Q: The target is a HEPN domain-containing protein from Streptomyces: MSELRRSRDRLAGQAQAAEQAGEIPTSGLLLFYAAECGLKAELLRSVLNRNDTAGLPSDLRSHDLRRLAKALNLQNPGPGPDPLRCRRHRGGTWIECRELHEAWRYGAELRADDQKAALEALKSLLNDARKVT

The starting minibinder is: GKPKTPEERKELRRLEAERARLYSELLDLLDESAASGDPATRLSIARLAARFIAYNMDFEELAWSSELRSDEMEAALGEMSAILDRMERVLSS

Here is the predicted structure of the unmutated complex.
Amino acid sequence: MSELRRSRDRLAGQAQAAEQAGEIPTSGLLLFYAAECGLKAELLRSVLNRNDTAGLPSDLRSHDLRRLAKALNLQNPGPGPDPLRCRRHRGGTWIECRELHEAWRYGAELRADDQKAALEALKSLLNDARKVT
Amino acid sequence: GKPKTPEERKELRRLEAERARLYSELLDLLDESAASGDPATRLSIARLAARFIAYNMDFEELAWSSELRSDEMEAALGEMSAILDRMERVLSS
């Protein structure tokens, strides 16, 4: 629990530093994991009333941020299409939310407008997770 | 799947303990980088932390999906350790 929240805060801070330096893939990757840590921390506290990650059900031990957010009854990050996914720059093939961290890790070329929207959606999701009681 | 043997459970506990130690070191190094004040140093640490976190998340998924220890879990721990060594060098330079 406390390590997940500490990770959330440190990753978010480093993501901000990377974004300010123009390093968008690094910022996205760190924000993704910050949001994942924050959602898992609140799931353990609010819904499962537990103090360690060993208590998460297997379907929540994943990088699927949409599933994690839904389990906390958090709102859809935006109207219409899921903003937590990005199109590849060439051809426009979608990289879905649960695979986005891998795309950023390996330097996939993603459309800039999709990445901007995804970063804002990740920040919004992270802030919403902080408000869960 | 088949039940884990006592030997496999012992090895999984060892791997999880090592992962936990490495992750605690990451958080300590991130705290040190926040105090540095040098933007280039903070960016270098952020890039290394991103790599570490990717391996950590893959390790968690592999550990839960595996009935046996795998070379990938050992390799991920090795990469995480190497990343921490590099972070310390950046902070000390």
């Amino acid at each position: 629990m406390s390590e997940l929240r500490r990770s959330r805060d440190r990753l978010a801070g480093q993501a901000q530093a990377a974004e300010q330096a123009g390093e968008i893939p690094t910022s996205g990757l760190l924000l993704f994991y910050a949001a994942e840590c924050g959602l898992k921390a609140e799931l353990l506290r609010s819904v499962l009333n537990r103090n360690d990650t060993a208590g998460l059900p297997s379907d929540l031990r994943s990088h699927d941020l949409r599933r994690l957010a839904k389990a906390l009854n958090l709102q859809n990050p935006g109207p219409g299409p899921d903003p937590l996914r990005c199109r590849r720059h060439r051809g426009g093939t979608w990289i879905e939310c649960r695979e986005l961290h891998e795309a950023w890790r390996y330097g996939a070329e993603l459309r800039a407008d999709d990445q901007k929207a995804a970063l804002e959606a990740l920040k919004s999701l992270l802030n919403d997770a902080r408000k869960v009681t | 799947g088949k039940p884990k043997t006592p030997e496999e459970r012992k090895e999984l506990r060892r791997l999880e303990a090592e992962r936990a130690r490495l992750y605690s070191e990451l958080l300590d190094l991130l705290d040190e980088s926040a105090a540095s004040g040098d933007p280039a140093t903070r960016l270098s640490i952020a890039r290394l932390a991103a790599r570490f976190i990717a391996y950590n998340m893959d390790f968690e998924e592999l550990a839960w999906s595996s009935e046996l220890r795998s070379d990938e879990m050992e390799a991920a721990l090795g990469e995480m350790s190497a990343i921490l060594d590099r972070m310390e060098r950046v902070l000390s330079s």

A: All structures and binding outcomes here are computed predictions, untested by experiment.

Q: What is the expected affinity change for the binder's A50N substitution?

A: A large decrease. Ala50, in the binder's second helix, rests against target Leu30, and with asparagine no reliable binding arrangement emerges. A larger, polar side chain probably suits this hydrophobic spot poorly.

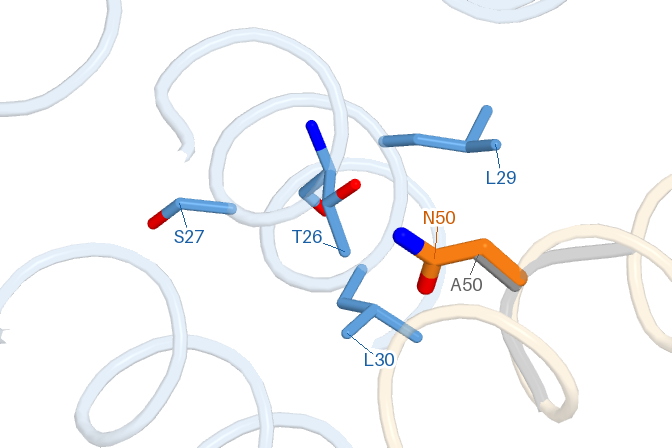
A50N on the earlier pose, with the old side chain gray, the new one orange, and target Thr26, Ser27, Leu29 and Leu30 blue. Here and below, any dashes link polar atoms that lie close in one sampled model; the text counts only contacts that most of the models share.

Q: Would D28E likely compromise the binder's hold on the target?

A: Yes, the predicted hold weakens. Asp28, in the binder's first helix, forms a salt bridge with target Arg6. Glutamate keeps the charge but leaves the binder's placement uncertain, so its extra length may be the problem.

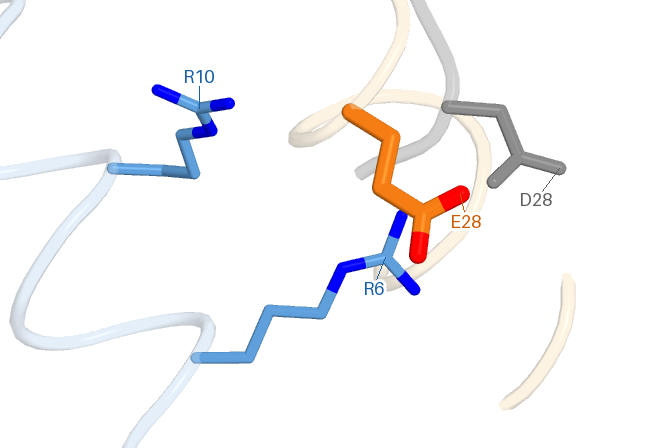
D28E on the earlier pose, with target Arg6 and Arg10.

Q: I'm deciding whether to order Y23K. Does it bind better or worse than the starting design?

A: Worse; predicted binding drops. Binder Tyr23, in the first helix, touches and hydrogen-bonds to target Ser7. The lysine design has no dependable pose, perhaps because a positive charge is unwelcome near the target's arginines.

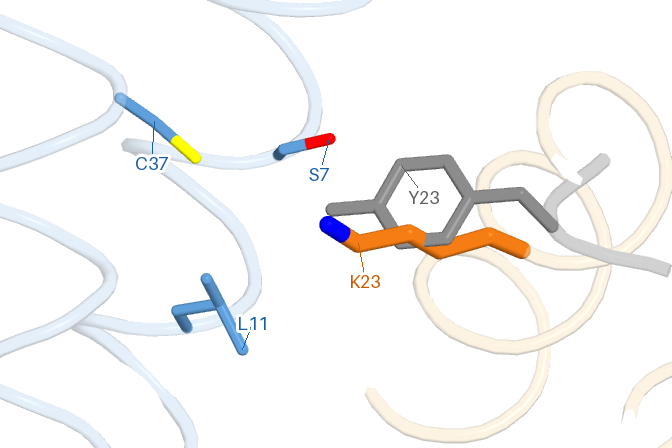
Y23K on the earlier pose, with target Ser7, Leu11 and Cys37.

Q: Does the S92D design bind more tightly?

A: No; modelled binding is far weaker, and the complex is uncertain. Ser92, in the binder's third helix, has no lasting contact with the target, so the contacts don't explain this.

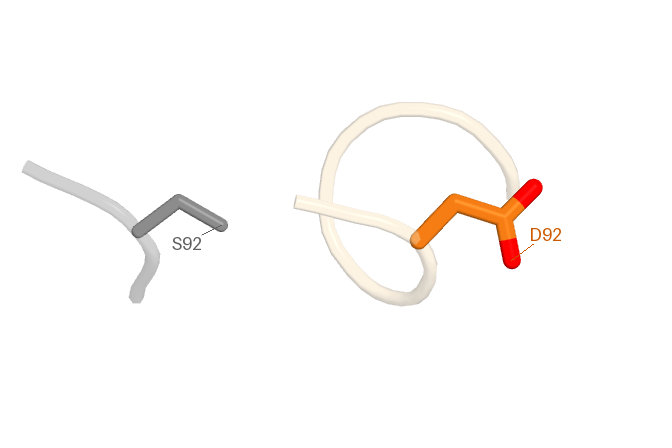
S92D on the earlier pose, with no target residue close enough to draw.

Q: Would M57I strengthen the binder's grip?

A: No, it weakens the predicted grip. Met57, in the binder's second helix, lies against target Tyr33, Glu36 and His63, whereas isoleucine only grazes Tyr33 and Glu36. The binder shifts: its Ala54 meets target Tyr33 but loses a backbone hydrogen bond to Arg105, and its Leu30 and Leu43 leave target Gln14 and Ala21, respectively. The branched isoleucine probably lacks methionine's reach.

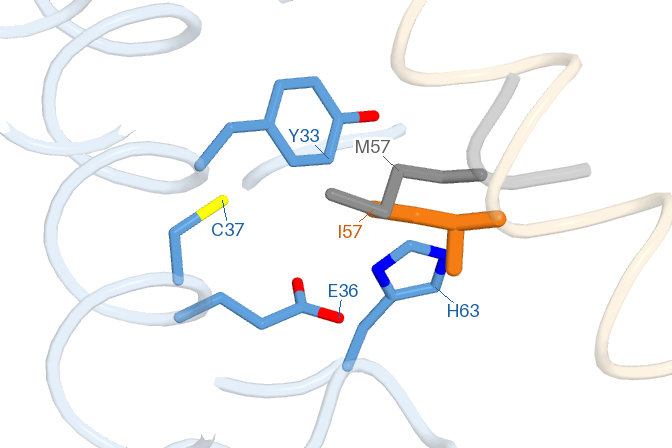
M57I with target Tyr33, Glu36, Cys37 and His63.

Q: What affinity change is expected from S33W?

A: A large decrease. Ser33, in the binder's first helix, hydrogen-bonds to target Gln14. With tryptophan the binder cannot be placed reliably, possibly because the ring is too bulky here.

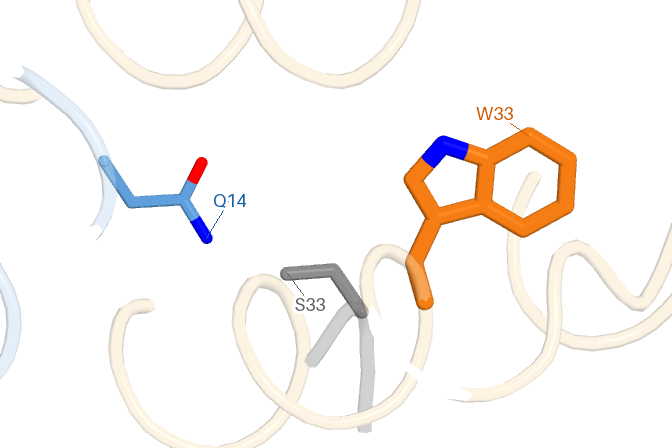
S33W on the earlier pose, with target Gln14.

Q: Is E61Q likely to loosen the hold?

A: Yes, severely, in the prediction. Glu61, in the binder's second helix, only brushes target His63, yet glutamine yields no convincing complex. Losing negative charge may matter, but that faint contact explains little.

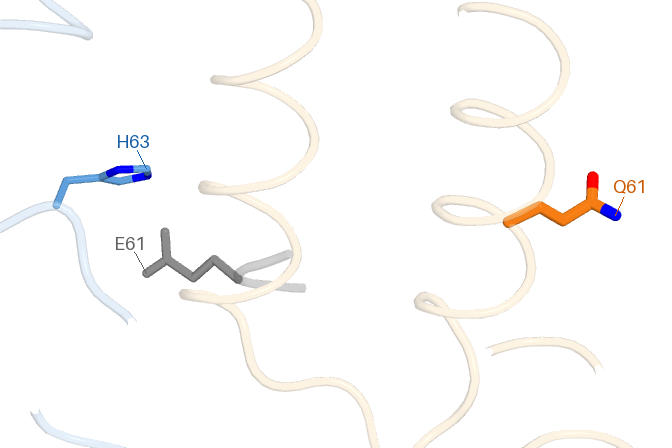
E61Q on the earlier pose, with target His63.

Q: Would E60W be a better or worse design to order?

A: Much worse for predicted binding. Binder Glu60, also in the second helix, just reaches target Lys40, and the tryptophan design has no clear placement. A large neutral ring may be a poor substitute for an acid near that lysine.

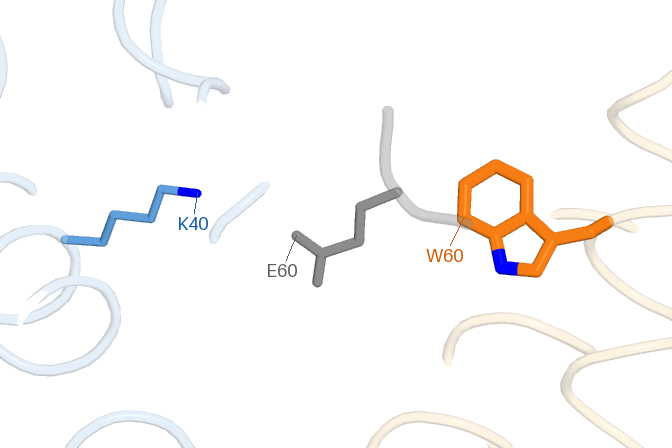
E60W on the earlier pose, with target Lys40.

Q: Does L30A make binding tighter?

A: No; computed binding is far weaker. The binder's Leu30, in the first helix, nestles against target Arg10 and Gln14. Alanine gives no trustworthy pose, plausibly because it removes most of that packing surface.

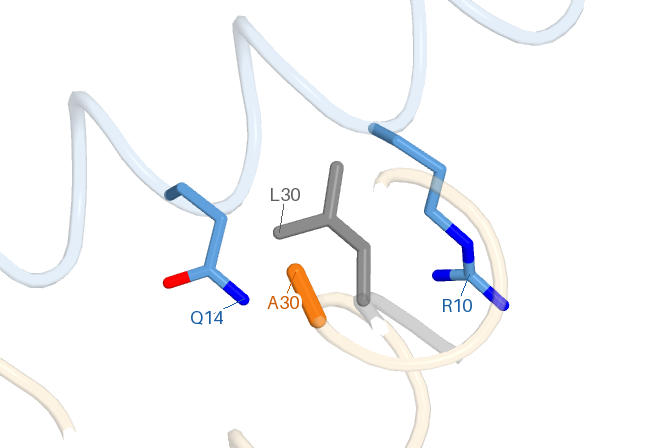
L30A on the earlier pose, with target Arg10 and Gln14.

Q: Would Y23M strengthen the grip?

A: Yes, it strengthens predicted binding, and Y23M becomes the working design. Binder position 23 trades its hydrogen bond and packing with target Ser7 for packing against Tyr33. A flexible, uncharged chain may fit here better than tyrosine or lysine.

Elsewhere, binder Glu60 gains contact with target His63, and binder Trp64 with target Ser58. Binder Ser33 loses its hydrogen bond to target Gln14, and binder Leu43 leaves target Ala18 and Glu23, so those contacts appear dispensable.

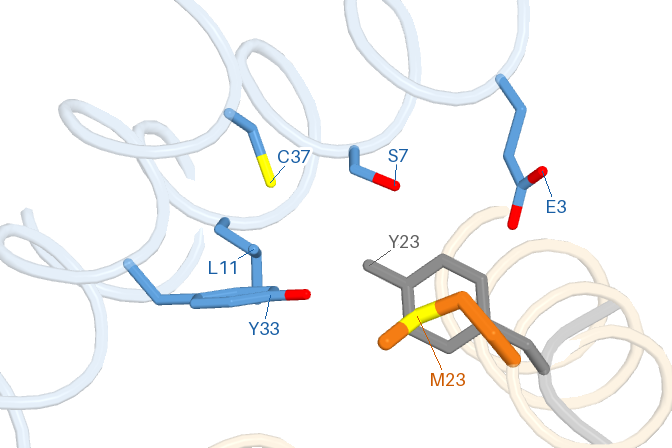
Y23M with target Glu3, Ser7, Leu11, Tyr33 and Cys37.

Q: What is the expected affinity change on adding W64Y to this working design?

A: A large decrease. Trp64, in the binder's second helix, touches target Ser58 and Arg61, while tyrosine keeps only Arg61. Binder Leu30, Leu43 and Ala46 also lose their respective contacts with target Arg10, Ala21 and Gln14, suggesting a cost spread across the interface.

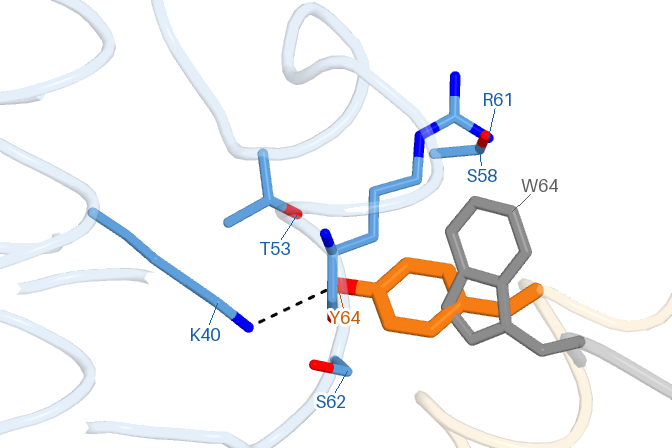
W64Y with target Lys40, Thr53, Ser58, Arg61 and Ser62.

Q: Would W64F likely compromise the hold?

A: Yes, the modelled hold is far weaker. The binder sits differently, with phenylalanine against target Gly55 and Leu56 instead of Ser58 and Arg61. An aromatic ring alone apparently cannot stand in for tryptophan.

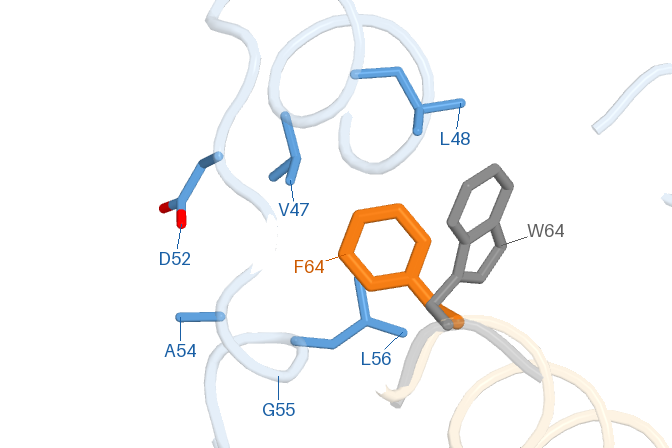
W64F with target Val47, Leu48, Asp52, Ala54, Gly55 and Leu56, the old binder overlaid on the new pose.

Q: If I order A46P, should I expect better or worse binding?

A: Far worse, by prediction. Ala46, in the binder's second helix, contacts target Gln14, whereas proline only skims Thr26 in a different binding arrangement. Proline lacks the backbone hydrogen that helices use for bonding, so it may distort this one.

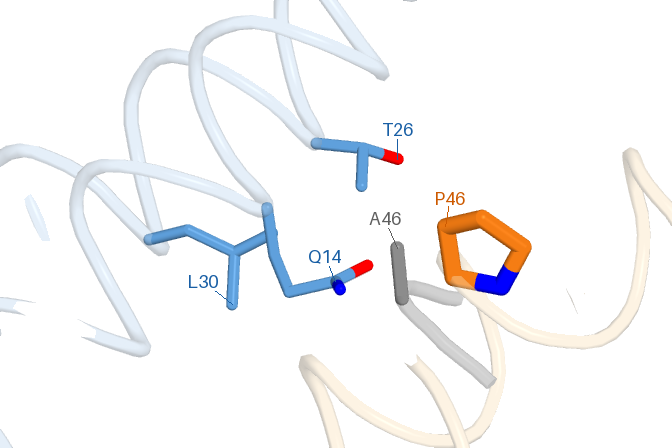
A46P with target Gln14, Thr26 and Leu30.

Q: Does K2R bind more tightly than the working design?

A: No; predicted binding is much weaker. Neither lysine nor arginine at this binder loop position steadily touches the target. Still, the pose shifts, and binder Met23, Leu27 and Leu30 lose packing with target Tyr33, Ser7 and Arg10, respectively. No local contact explains why.

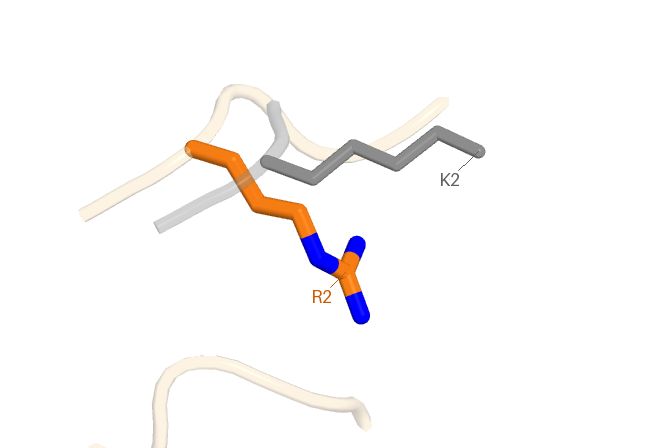
K2R with the old binder overlaid on the new pose and no target residue close enough to draw.

Q: Would L30M give a stronger grip?

A: No, the expected grip weakens sharply, with no reliable pose. As alanine also fares badly, the binder seems to need leucine's particular shape against target Arg10 and Gln14, beyond simple hydrophobicity.

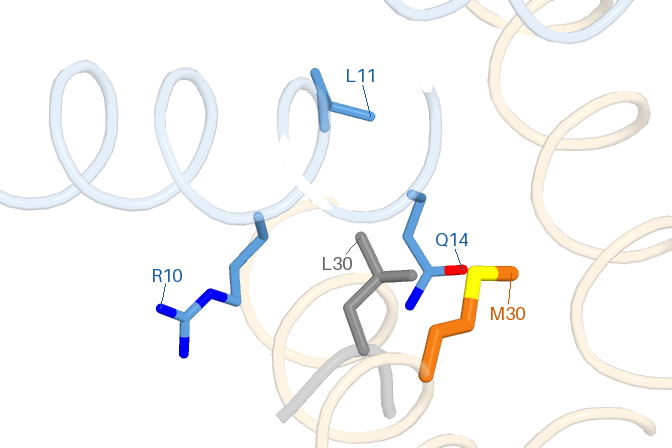
L30M on the earlier pose, with target Arg10, Leu11 and Gln14.

Q: How is affinity expected to change with E61H?

A: Predicted affinity falls steeply. In the working design, binder Glu61 lies against target His63, while histidine meets target Arg61 in a shifted pose. Binder Ala50 gains target Leu29, and binder Met57 gains target Glu36 and Cys37, but the same first-helix contacts go as with K2R. Together with E61Q, this suggests that the negative charge matters.

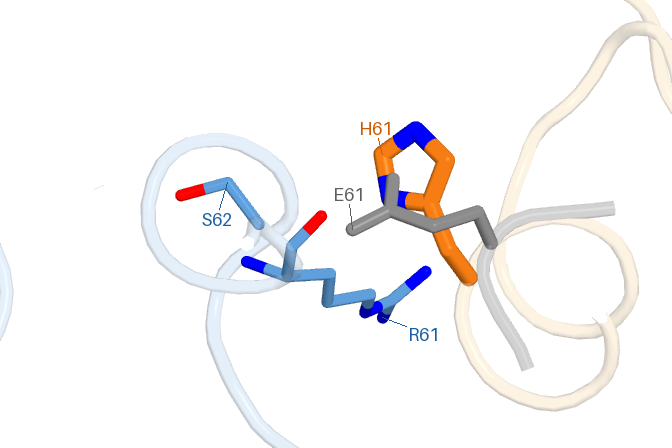
E61H with target Arg61 and Ser62, the old binder overlaid on the new pose.

Q: Would A54G likely compromise the hold?

A: Unlikely; the predicted hold tightens greatly, and A54G joins Y23M in the working design. Ala54, in the binder's second helix, both presses against target Arg105 and makes a backbone hydrogen bond to it. Glycine keeps only the bond.

Binder Asp28 regains its salt bridge with target Arg6, binder Leu43 returns to target Glu23, and binder Ala46 adds a backbone hydrogen bond to target Gln14. Meanwhile, binder Met23 leaves target Tyr33, and binder Trp64 leaves target Ser58. Glycine usually destabilizes helices, but removing the methyl group may let this one settle better against the target.

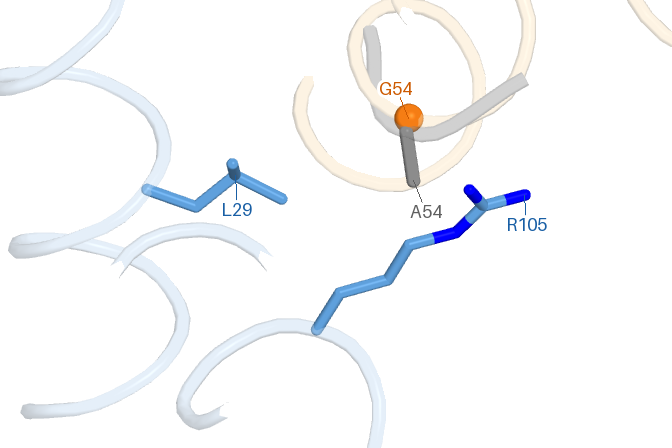
A54G with target Leu29 and Arg105.

Q: I'm considering ordering W64T. Does it bind better or worse than this working design?

A: Neither; predicted binding is about the same, so the substitution is not kept. Binder Trp64 now touches target Arg61, Ser62 and His63, and threonine retains only Arg61. Binder Ala46 loses its bond and packing with target Gln14, and binder Glu61 leaves target His63. The contacts don't explain why this is tolerated. Tyrosine and phenylalanine appear only in designs without A54G, so the comparison with them is indirect.

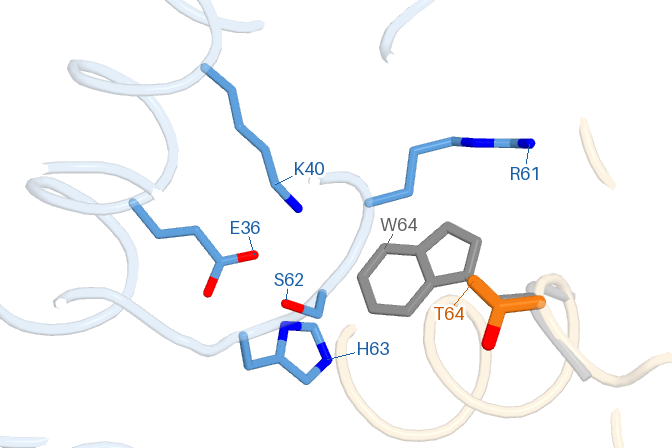
W64T with target Glu36, Lys40, Arg61, Ser62 and His63.

Q: Which design is best overall?

A: Y23M+A54G, predicted to bind far better than the start, with a confidently modelled interface: GKPKTPEERKELRRLEAERARLMSELLDLLDESAASGDPATRLSIARLAARFIGYNMDFEELAWSSELRSDEMEAALGEMSAILDRMERVLSS

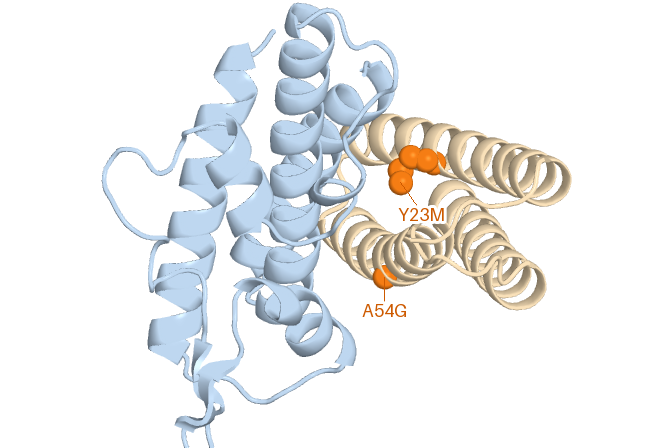
The final complex, with the target pale blue, the binder pale orange and Y23M+A54G as orange spheres.

Q: What does this target want from a binder?

A: The predictions favor complementary charges around closely fitted packing. On the binder's first helix, Asp28 pairs with target Arg6, Asp31 with target Arg6 and Arg10, and Arg19 with target Glu3. Binder Leu27 and Leu30 cover the target's stretch from Arg6 to Gln14, and methionine is preferred at binder position 23, where it ends up against target Glu3.

On the second helix, they favor small residues at binder positions 46, 50 and 54: alanine by target Gln14, alanine by target Thr26 and Leu30, and glycine by target Arg105. The binder's long Met57 reaches target Phe32, Tyr33, His63 and His101. Binder Arg47 and Asp58 form salt bridges with target Glu23 and Arg105, respectively, while binder Glu60 and Glu61 both meet target His63. Binder position 64 accepts tryptophan or, alongside Gly54, threonine.

The predictions argue against giving the binder lysine at 23, proline at 46, the larger residues tried at 33, 50 and 60, or neutral replacements at 61. Even conservative substitutions at 28, 30, 57 and 64, or changes away from the interface at 2 and 92, can cost predicted binding.